# Substitutions in a minibinder for 6-carboxy-5,6,7,8-tetrahydropterin synthase

The target is bacterial 6-carboxy-5,6,7,8-tetrahydropterin synthase.

Target sequence: MPGRWLIGVTLDFSASHCLRNYGGKCEALHGHNFSVTVEVEGRDPDPATGLVLDFKILKTETKAVLETLDHAHLNDTPPFRDVNPSSEHIARHVFRLLAERLSPYPVRLKRVQVAEKPGQWAVYLEDEP

Starting binder sequence: MSEKFDFEEFKIFIVVTMKSLGVSVKEAKKEVAEALKSPESFAEFLYKLGKLIEEKAPDDENLRMEYKVIMDQGEEFFKKNGYDFDEYMKALQ

The two are predicted to dock like this:
């Protein structure tokens, strides 16, 4: 098939978390400013606008998801009572919430990247079957 | 973990703790900024935060742990800025 289009935005949120070890004990309690990059895939850009999706829409929908995590202690925030709030799990959580919010738009959420520090990131992605 | 003190992470802990006590993020950031204007105002802020936790959530283990981290990091912050944390905190007793 021919090429496809990806567009993305990067936003931040701040929160505290710890990663529980096998004894259930927090190893270290940390506050981080998490950088979140989301990428959506679309068909050809709209002929009238030249856009796959307006960046304002993508930012607004992403902000709505991140507000549910912002300045929270993630370990007390669902689903992180049951799973460690690692960058991997945060990325998956954000992905699942954002995919639902983006369902009215003619795009598919491709990837969510979460970085708790510059140079250290995790990505959750789903490809079409 | 590296023992590098991160002032931004320290402020995030404080705001998270205050939000857990019902203070909005916006108001908490404002109070932290005001508190940081002097070692005296910041020590008083940390003391009052501890009192608020004791009053509103004495049985909240997570808030107790967060406050302990805040106090440990507060000591490091004072030390890095040339102040004696214990001296300021004892003056509030």
């Amino acid at each position: 098939m021919p090429g496809r289009w990806l567009i993305g935005v990067t936003l931040d949120f701040s929160a505290s978390h710890c990663l529980r070890n096998y004894g259930g004990k927090c190893e270290a309690l940390h506050g981080h400013n998490f950088s979140v990059t989301v990428e959506v895939e679309g068909r050809d850009p709209d002929p009238a606008t030249g856009l796959v999706l307006d960046f304002k829409i993508l930012k607004t929908e992403t902000k709505a998801v991140l507000e549910t995590l912002d300045h929270a202690h993630l370990n007390d925030t669902p689903p992180f009572r049951d799973v460690n709030p690692s960058s991997e799990h945060i990325a998956r959580h954000v992905f699942r919430l954002l995919a639902e919010r983006l369902s009215p738009y003619p795009v598919r959420l491709k990837r969510v990247q979460v970085a708790e520090k510059p140079g250290q990131w995790a990505v959750y992605l789903e490809d079409e079957p | 973990m590296s023992e590098k003190f991160d002032f931004e992470e320290f402020k995030i802990f404080i705001v998270v703790t205050m939000k857990s006590l019902g203070v909005s993020v916006k108001e908490a950031k404002k109070e932290v900024a005001e508190a940081l204007k002097s070692p005296e105002s910041f020590a008083e802020f940390l003391y009052k935060l501890g009192k608020l936790i004791e009053e509103k959530a004495p049985d909240d283990e997570n808030l107790r742990m967060e406050y302990k981290v805040i106090m440990d990091q507060g000591e490091e912050f004072f030390k890095k800025n040339g102040y004696d944390f214990d001296e300021y905190m004892k003056a509030l007793q």

Every structure and outcome here comes from computer prediction, not from laboratory measurement.

## Helix 1 beside the target's Gly31

What does F13N do, given that the binder's Phe13 rests against the target's Ser16, Leu29, His30 and Gly31?

Prediction: The modelled interaction gets stronger, and this mutant becomes the reference. Asn13 hydrogen-bonds to the backbone of target Gly31, which suggests that exposed backbone here suits a small amide better than a bulky ring. Binder Glu9 also switches its hydrogen bond from target His32 to His30.

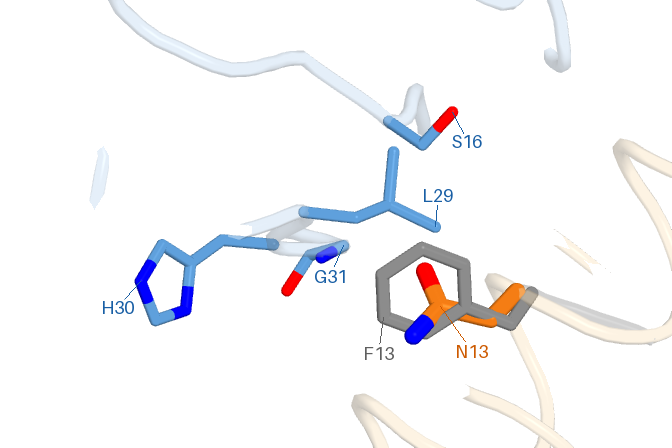
F13N beside target Ser16, Leu29, His30 and Gly31, with the old side chain gray, the new one orange and target residues blue. Dashes in these pictures mark polar contacts in a single prediction; the description keeps to bonds found in a majority of the models.

How does E9M fare, when binder Glu9 touches target His30 and Gly31 and hydrogen-bonds to the histidine?

Prediction: It comes out behind, so Glu9 stays. Met9 touches both residues but lacks the hydrogen bond, the likely cost.

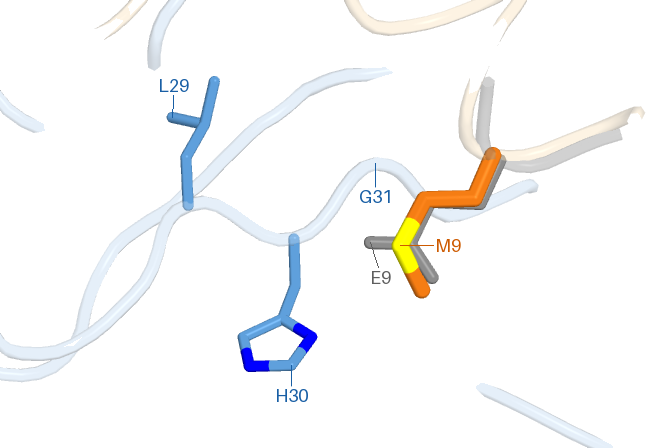
E9M with target Leu29, His30 and Gly31.

## Helix 4 beside the target's Asp76

Binder Asn62 hydrogen-bonds to target Asp76. What happens with N62S?

Prediction: The mutant comes out ahead and is carried forward. Ser62 keeps the bond, so the contacts alone do not explain the gain; a shorter side chain may simply fit more easily.

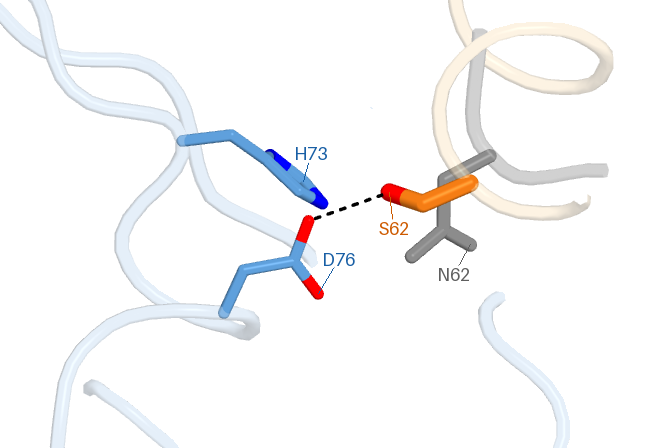
N62S with target His73 and Asp76.

What about E66Q, where binder Glu66 lies against target Leu29 and His73, close to the negative Asp76?

Prediction: The modelled interaction strengthens, giving a new reference. Gln66 preserves both contacts with a similar shape and no charge, probably relieving repulsion from Asp76.

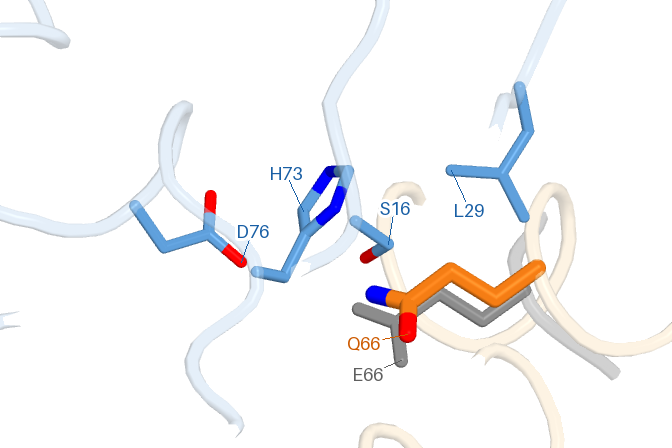
E66Q with target Ser16, Leu29, His73 and Asp76.

## Helices 1 and 4 together

What if E9K, I12A, S62D and Q66I are combined? Binder Glu9 meets target His30 and Gly31; Ile12 covers Ser14, Ala15, Gly31 and His32; Ser62 bonds to Asp76; and Gln66 touches Leu29 and His73.

Prediction: The mutant falls far behind and is dropped. It cannot be placed reliably on the target, so its contacts are unknown. Shrinking Ile12 or putting an acid beside Asp76 could hurt, but no single substitution can be blamed.

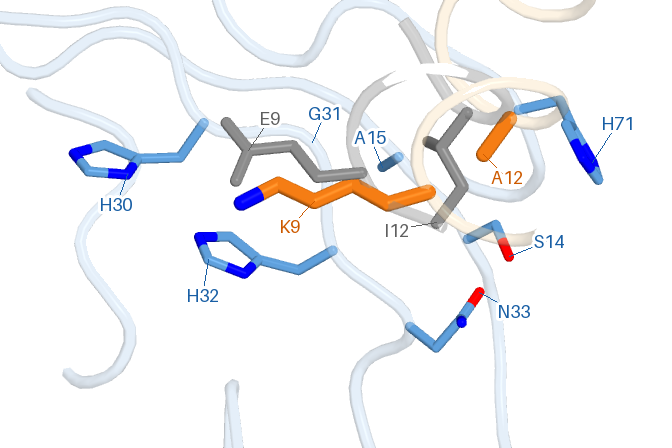
I12A and E9K with target Ser14, Ala15, His30, Gly31, His32, Asn33 and His71.

And E9K with V16L, Q66N and V69L? Besides the Glu9 and Gln66 contacts just described, binder Val16 nestles among target Ala15, Ser16, His71, Ala72 and His73, while Val69 touches Leu29.

Prediction: The modelled interaction gets much weaker, and the reference stands. Again no trustworthy arrangement emerges. Leu16 might crowd its site, and both combinations reverse the charge at binder position 9, but neither effect is isolated.

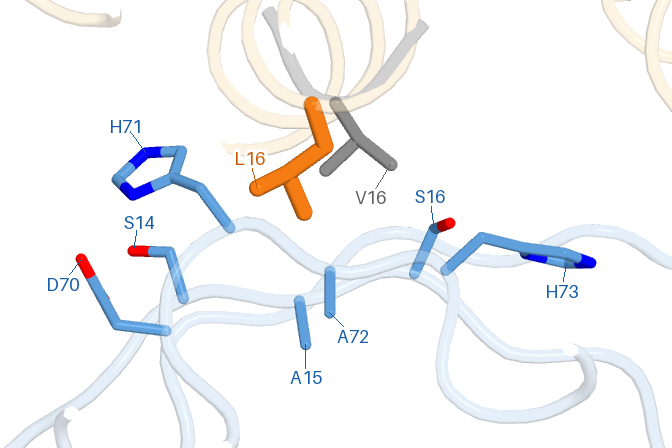
V16L, laid onto the earlier design's pose, with target Ser14, Ala15, Ser16, Asp70, His71, Ala72 and His73.

## Helices 3 and 2

Does K51Q matter, on helix 3, where binder Lys51 has no lasting contact with the target?

Prediction: The result is about level, and Lys51 stays. Gln51 makes no steady contact either, so the lost charge is probably too remote to count.

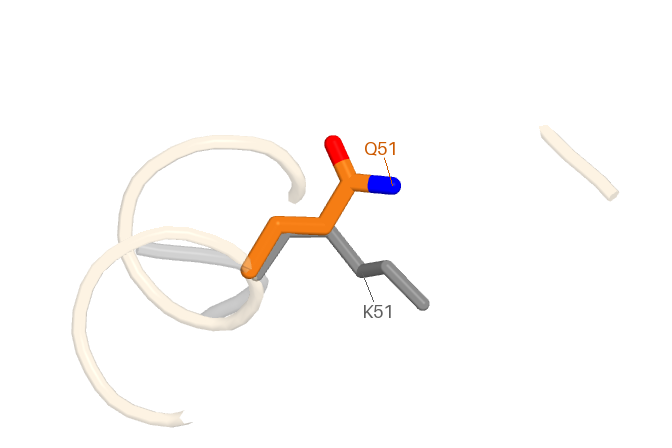
K51Q, with no target residue near enough to draw.

What follows from L36A, on helix 2, where binder Leu36 has no regular partner on the target?

Prediction: Little changes, and the substitution is not kept. Ala36 also stays clear, suggesting that the interface does not depend on this side chain's bulk.

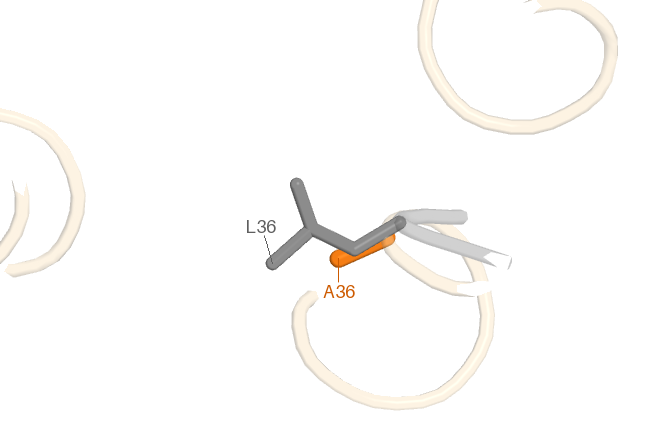
L36A, with no target residue in drawing range.

## Helix 4, from the target's Asp76 to Leu29

How does S62V compare, replacing the binder serine that hydrogen-bonds to target Asp76?

Prediction: The modelled interaction gets weaker, so Ser62 remains. Val62 touches target His73 but cannot bond to the carboxylate, apparently a poor trade. Binder Asn13 also loses contact with target Leu29, and Gln66 with His73.

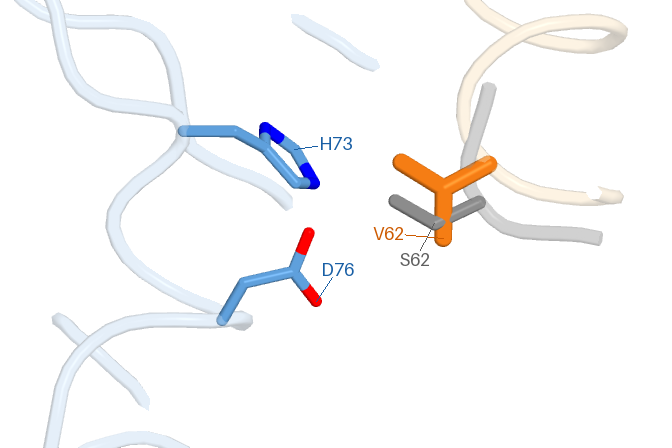
S62V with target His73 and Asp76.

What do E34A, R64K, M65W and V69S do together? Binder Glu34 and Arg64 make no steady target contact, while Met65 and Val69 both lean on target Leu29.

Prediction: This mutant comes out ahead, and all four substitutions enter the reference. Trp65 spreads across target Cys18, Cys26, Ala28 and Leu29, Ser69 still touches Leu29, and Ala34 and Lys64 remain out of contact. Binder Gln73 gains a hydrogen bond to the Leu29 backbone, while Glu9 stops resting on target His30. The broad tryptophan ring covering a largely nonpolar loop is a plausible cause, though it is never tested alone.

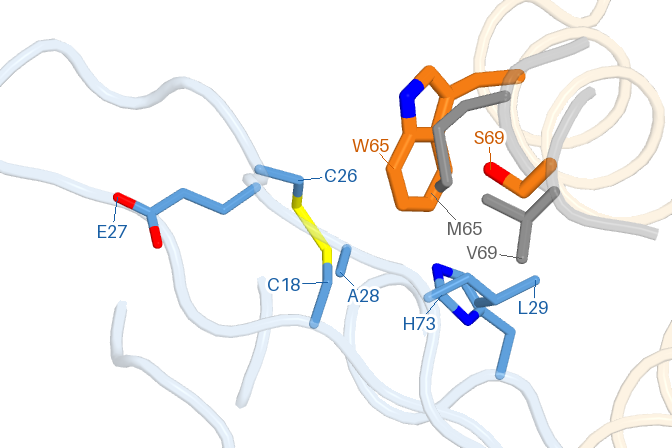
M65W and V69S with target Cys18, Cys26, Glu27, Ala28, Leu29 and His73.

## Helix 1 and the other helices of the bundle

Binder Ile12 lies on the target's strands at Ser14, Ala15, Gly31 and His32. What is the effect of I12F?

Prediction: The modelled interaction becomes far weaker, and Ile12 is retained. Phe12 trades target His32 for His71. Binder Glu9 gains contact with target His30 and a bond to the Gly31 backbone, but binder Val15, Val16 and Gln66 lose target His71, Ala15 and Leu29, respectively. The ring seems too large, disturbing the fit around it.

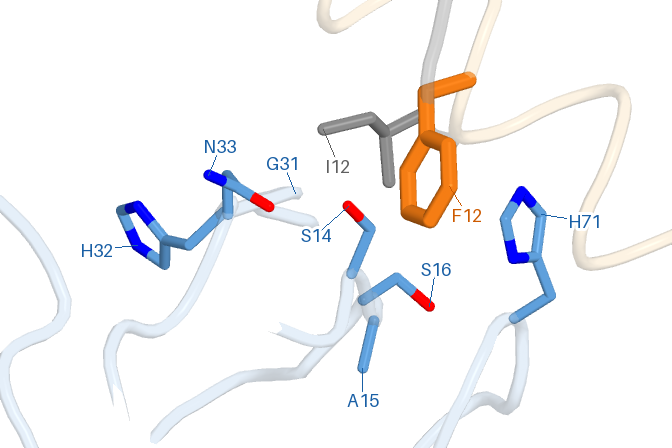
I12F with target Ser14, Ala15, Ser16, Gly31, His32, Asn33 and His71.

What does E31Q bring to helix 2, where binder Glu31 makes no sustained target contact?

Prediction: The mutant roughly ties with the reference and is set aside. Gln31 finds no partner either. Unlike at binder position 66, there is apparently no repulsion from the target to relieve.

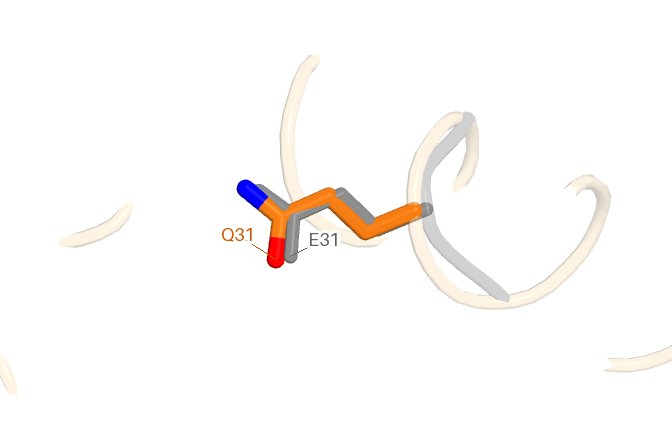
E31Q, with no target residue close enough to show.

And I14V, at a binder residue on helix 1 that does not steadily touch the target?

Prediction: The modelled interaction holds about even, so Ile14 stays. Val14 remains out of contact. Binder Glu9 picks up target His30 and a bond to the Gly31 backbone, without an evident benefit.

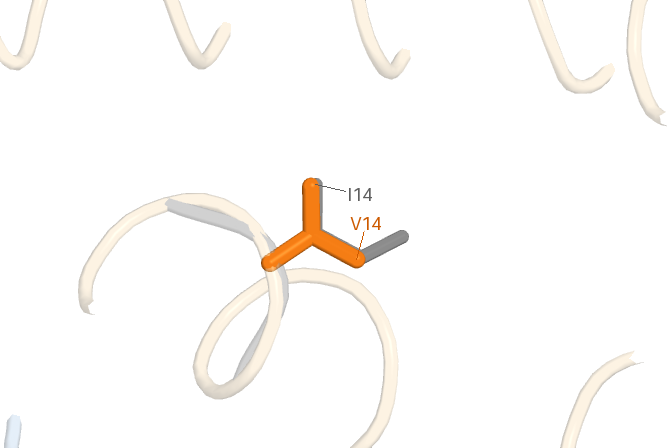
I14V, with no target residue near enough to appear.

How does K51Q fare in the present reference, where binder Lys51 still lacks a steady target partner?

Prediction: Once more it is about level and is not adopted. Gln51 stays off the interface, which likely explains the same result in both backgrounds.

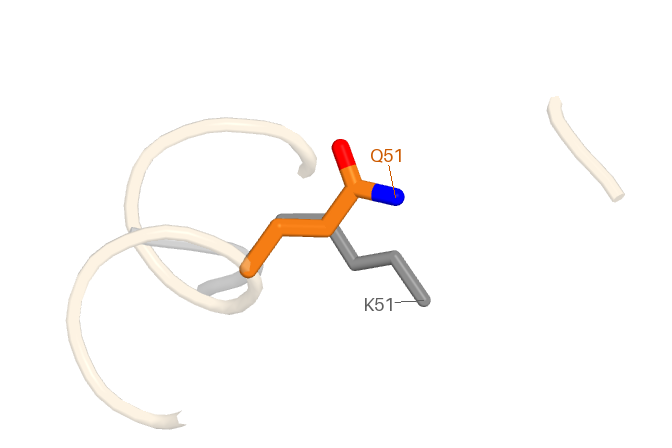
K51Q, with no target residue within drawing distance.

## Contacts around the target's Asp76 and His71

What happens when S62K puts a positive charge in place of the binder serine bonded to target Asp76?

Prediction: The mutant comes out far behind, leaving the reference unchanged. Lys62 does form a salt bridge with Asp76, so the contacts do not account for the loss. Given the asparagine, serine and valine results, the site may need a side chain that is both short and polar.

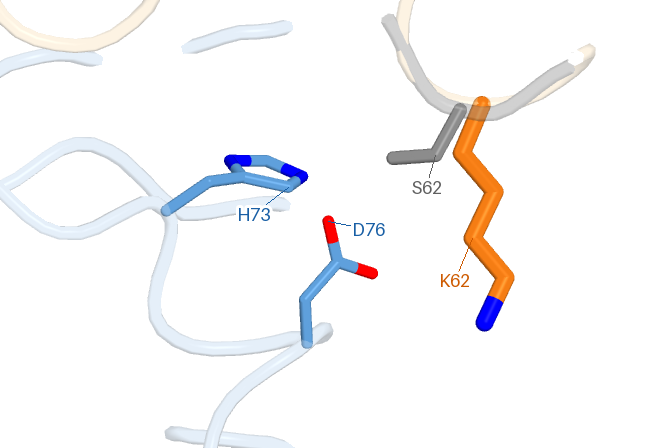
S62K with target His73 and Asp76.

What comes of V16N, given that binder Val16 fits among target Ala15, Ser16, His71, Ala72 and His73?

Prediction: The modelled interaction weakens sharply, and Val16 is kept. Asn16 hydrogen-bonds to target Ser16 and the Ala72 backbone and still touches His71, but loses Ala15 and His73. Binder Ile12 also loses target Ser14, and binder Val15 loses His71. The new bonds probably cannot repay the lost nonpolar packing and the cost of burying an amide.

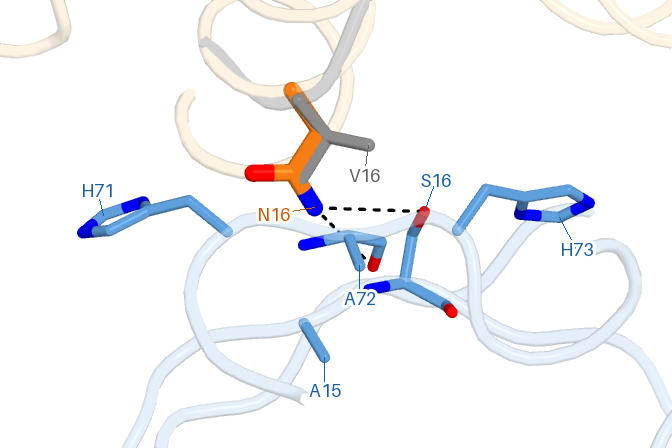
V16N with target Ala15, Ser16, His71, Ala72 and His73.

## The whole interface

The best design carries F13N, E34A, N62S, R64K, M65W, E66Q and V69S. It comes out far ahead of the start in the prediction, with a confidently modelled interface.

Final binder sequence: MSEKFDFEEFKINIVVTMKSLGVSVKEAKKEVAAALKSPESFAEFLYKLGKLIEEKAPDDESLKWQYKSIMDQGEEFFKKNGYDFDEYMKALQ

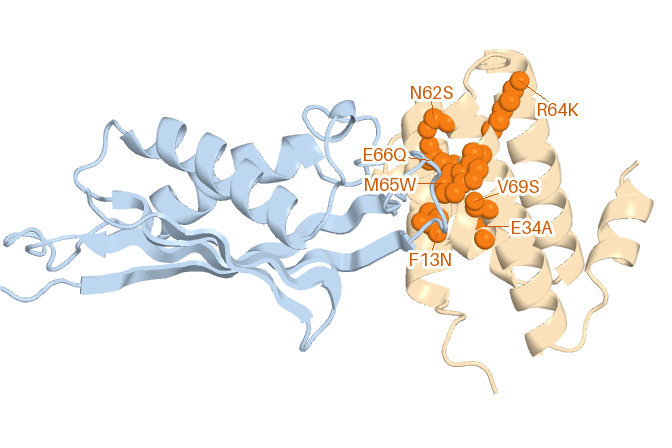
The final complex, with the target pale blue, the binder pale orange and side chains that differ from the start as orange spheres.

On binder helix 1, the predictions favor modest, branched nonpolar side chains: Ile12 on the target's strands and Val16 between target Ala15 and the His71 loop. A small amide at binder position 13 suits the backbone of target Gly31, and glutamate is preferred to methionine at position 9. Binder Val15, Lys19 and Val25 also touch target His71, with Lys19 bonding to the Asp70 backbone, though these three are never varied.

On helix 4, the predictions favor a short hydrogen-bond donor at position 62 and a neutral amide at 66, both near target Asp76. Trp65 and Ser69, supported only as part of a combination, cover the target's Leu29 loop, while binder Gln73 bonds to its backbone.

The predictions argue against a bulky ring at binder position 12, a polar amide at 16, valine or lysine at 62, and a negative charge at 66. Single substitutions outside the contact surface offer little, and a new hydrogen bond or salt bridge does not by itself ensure a stronger modelled interaction.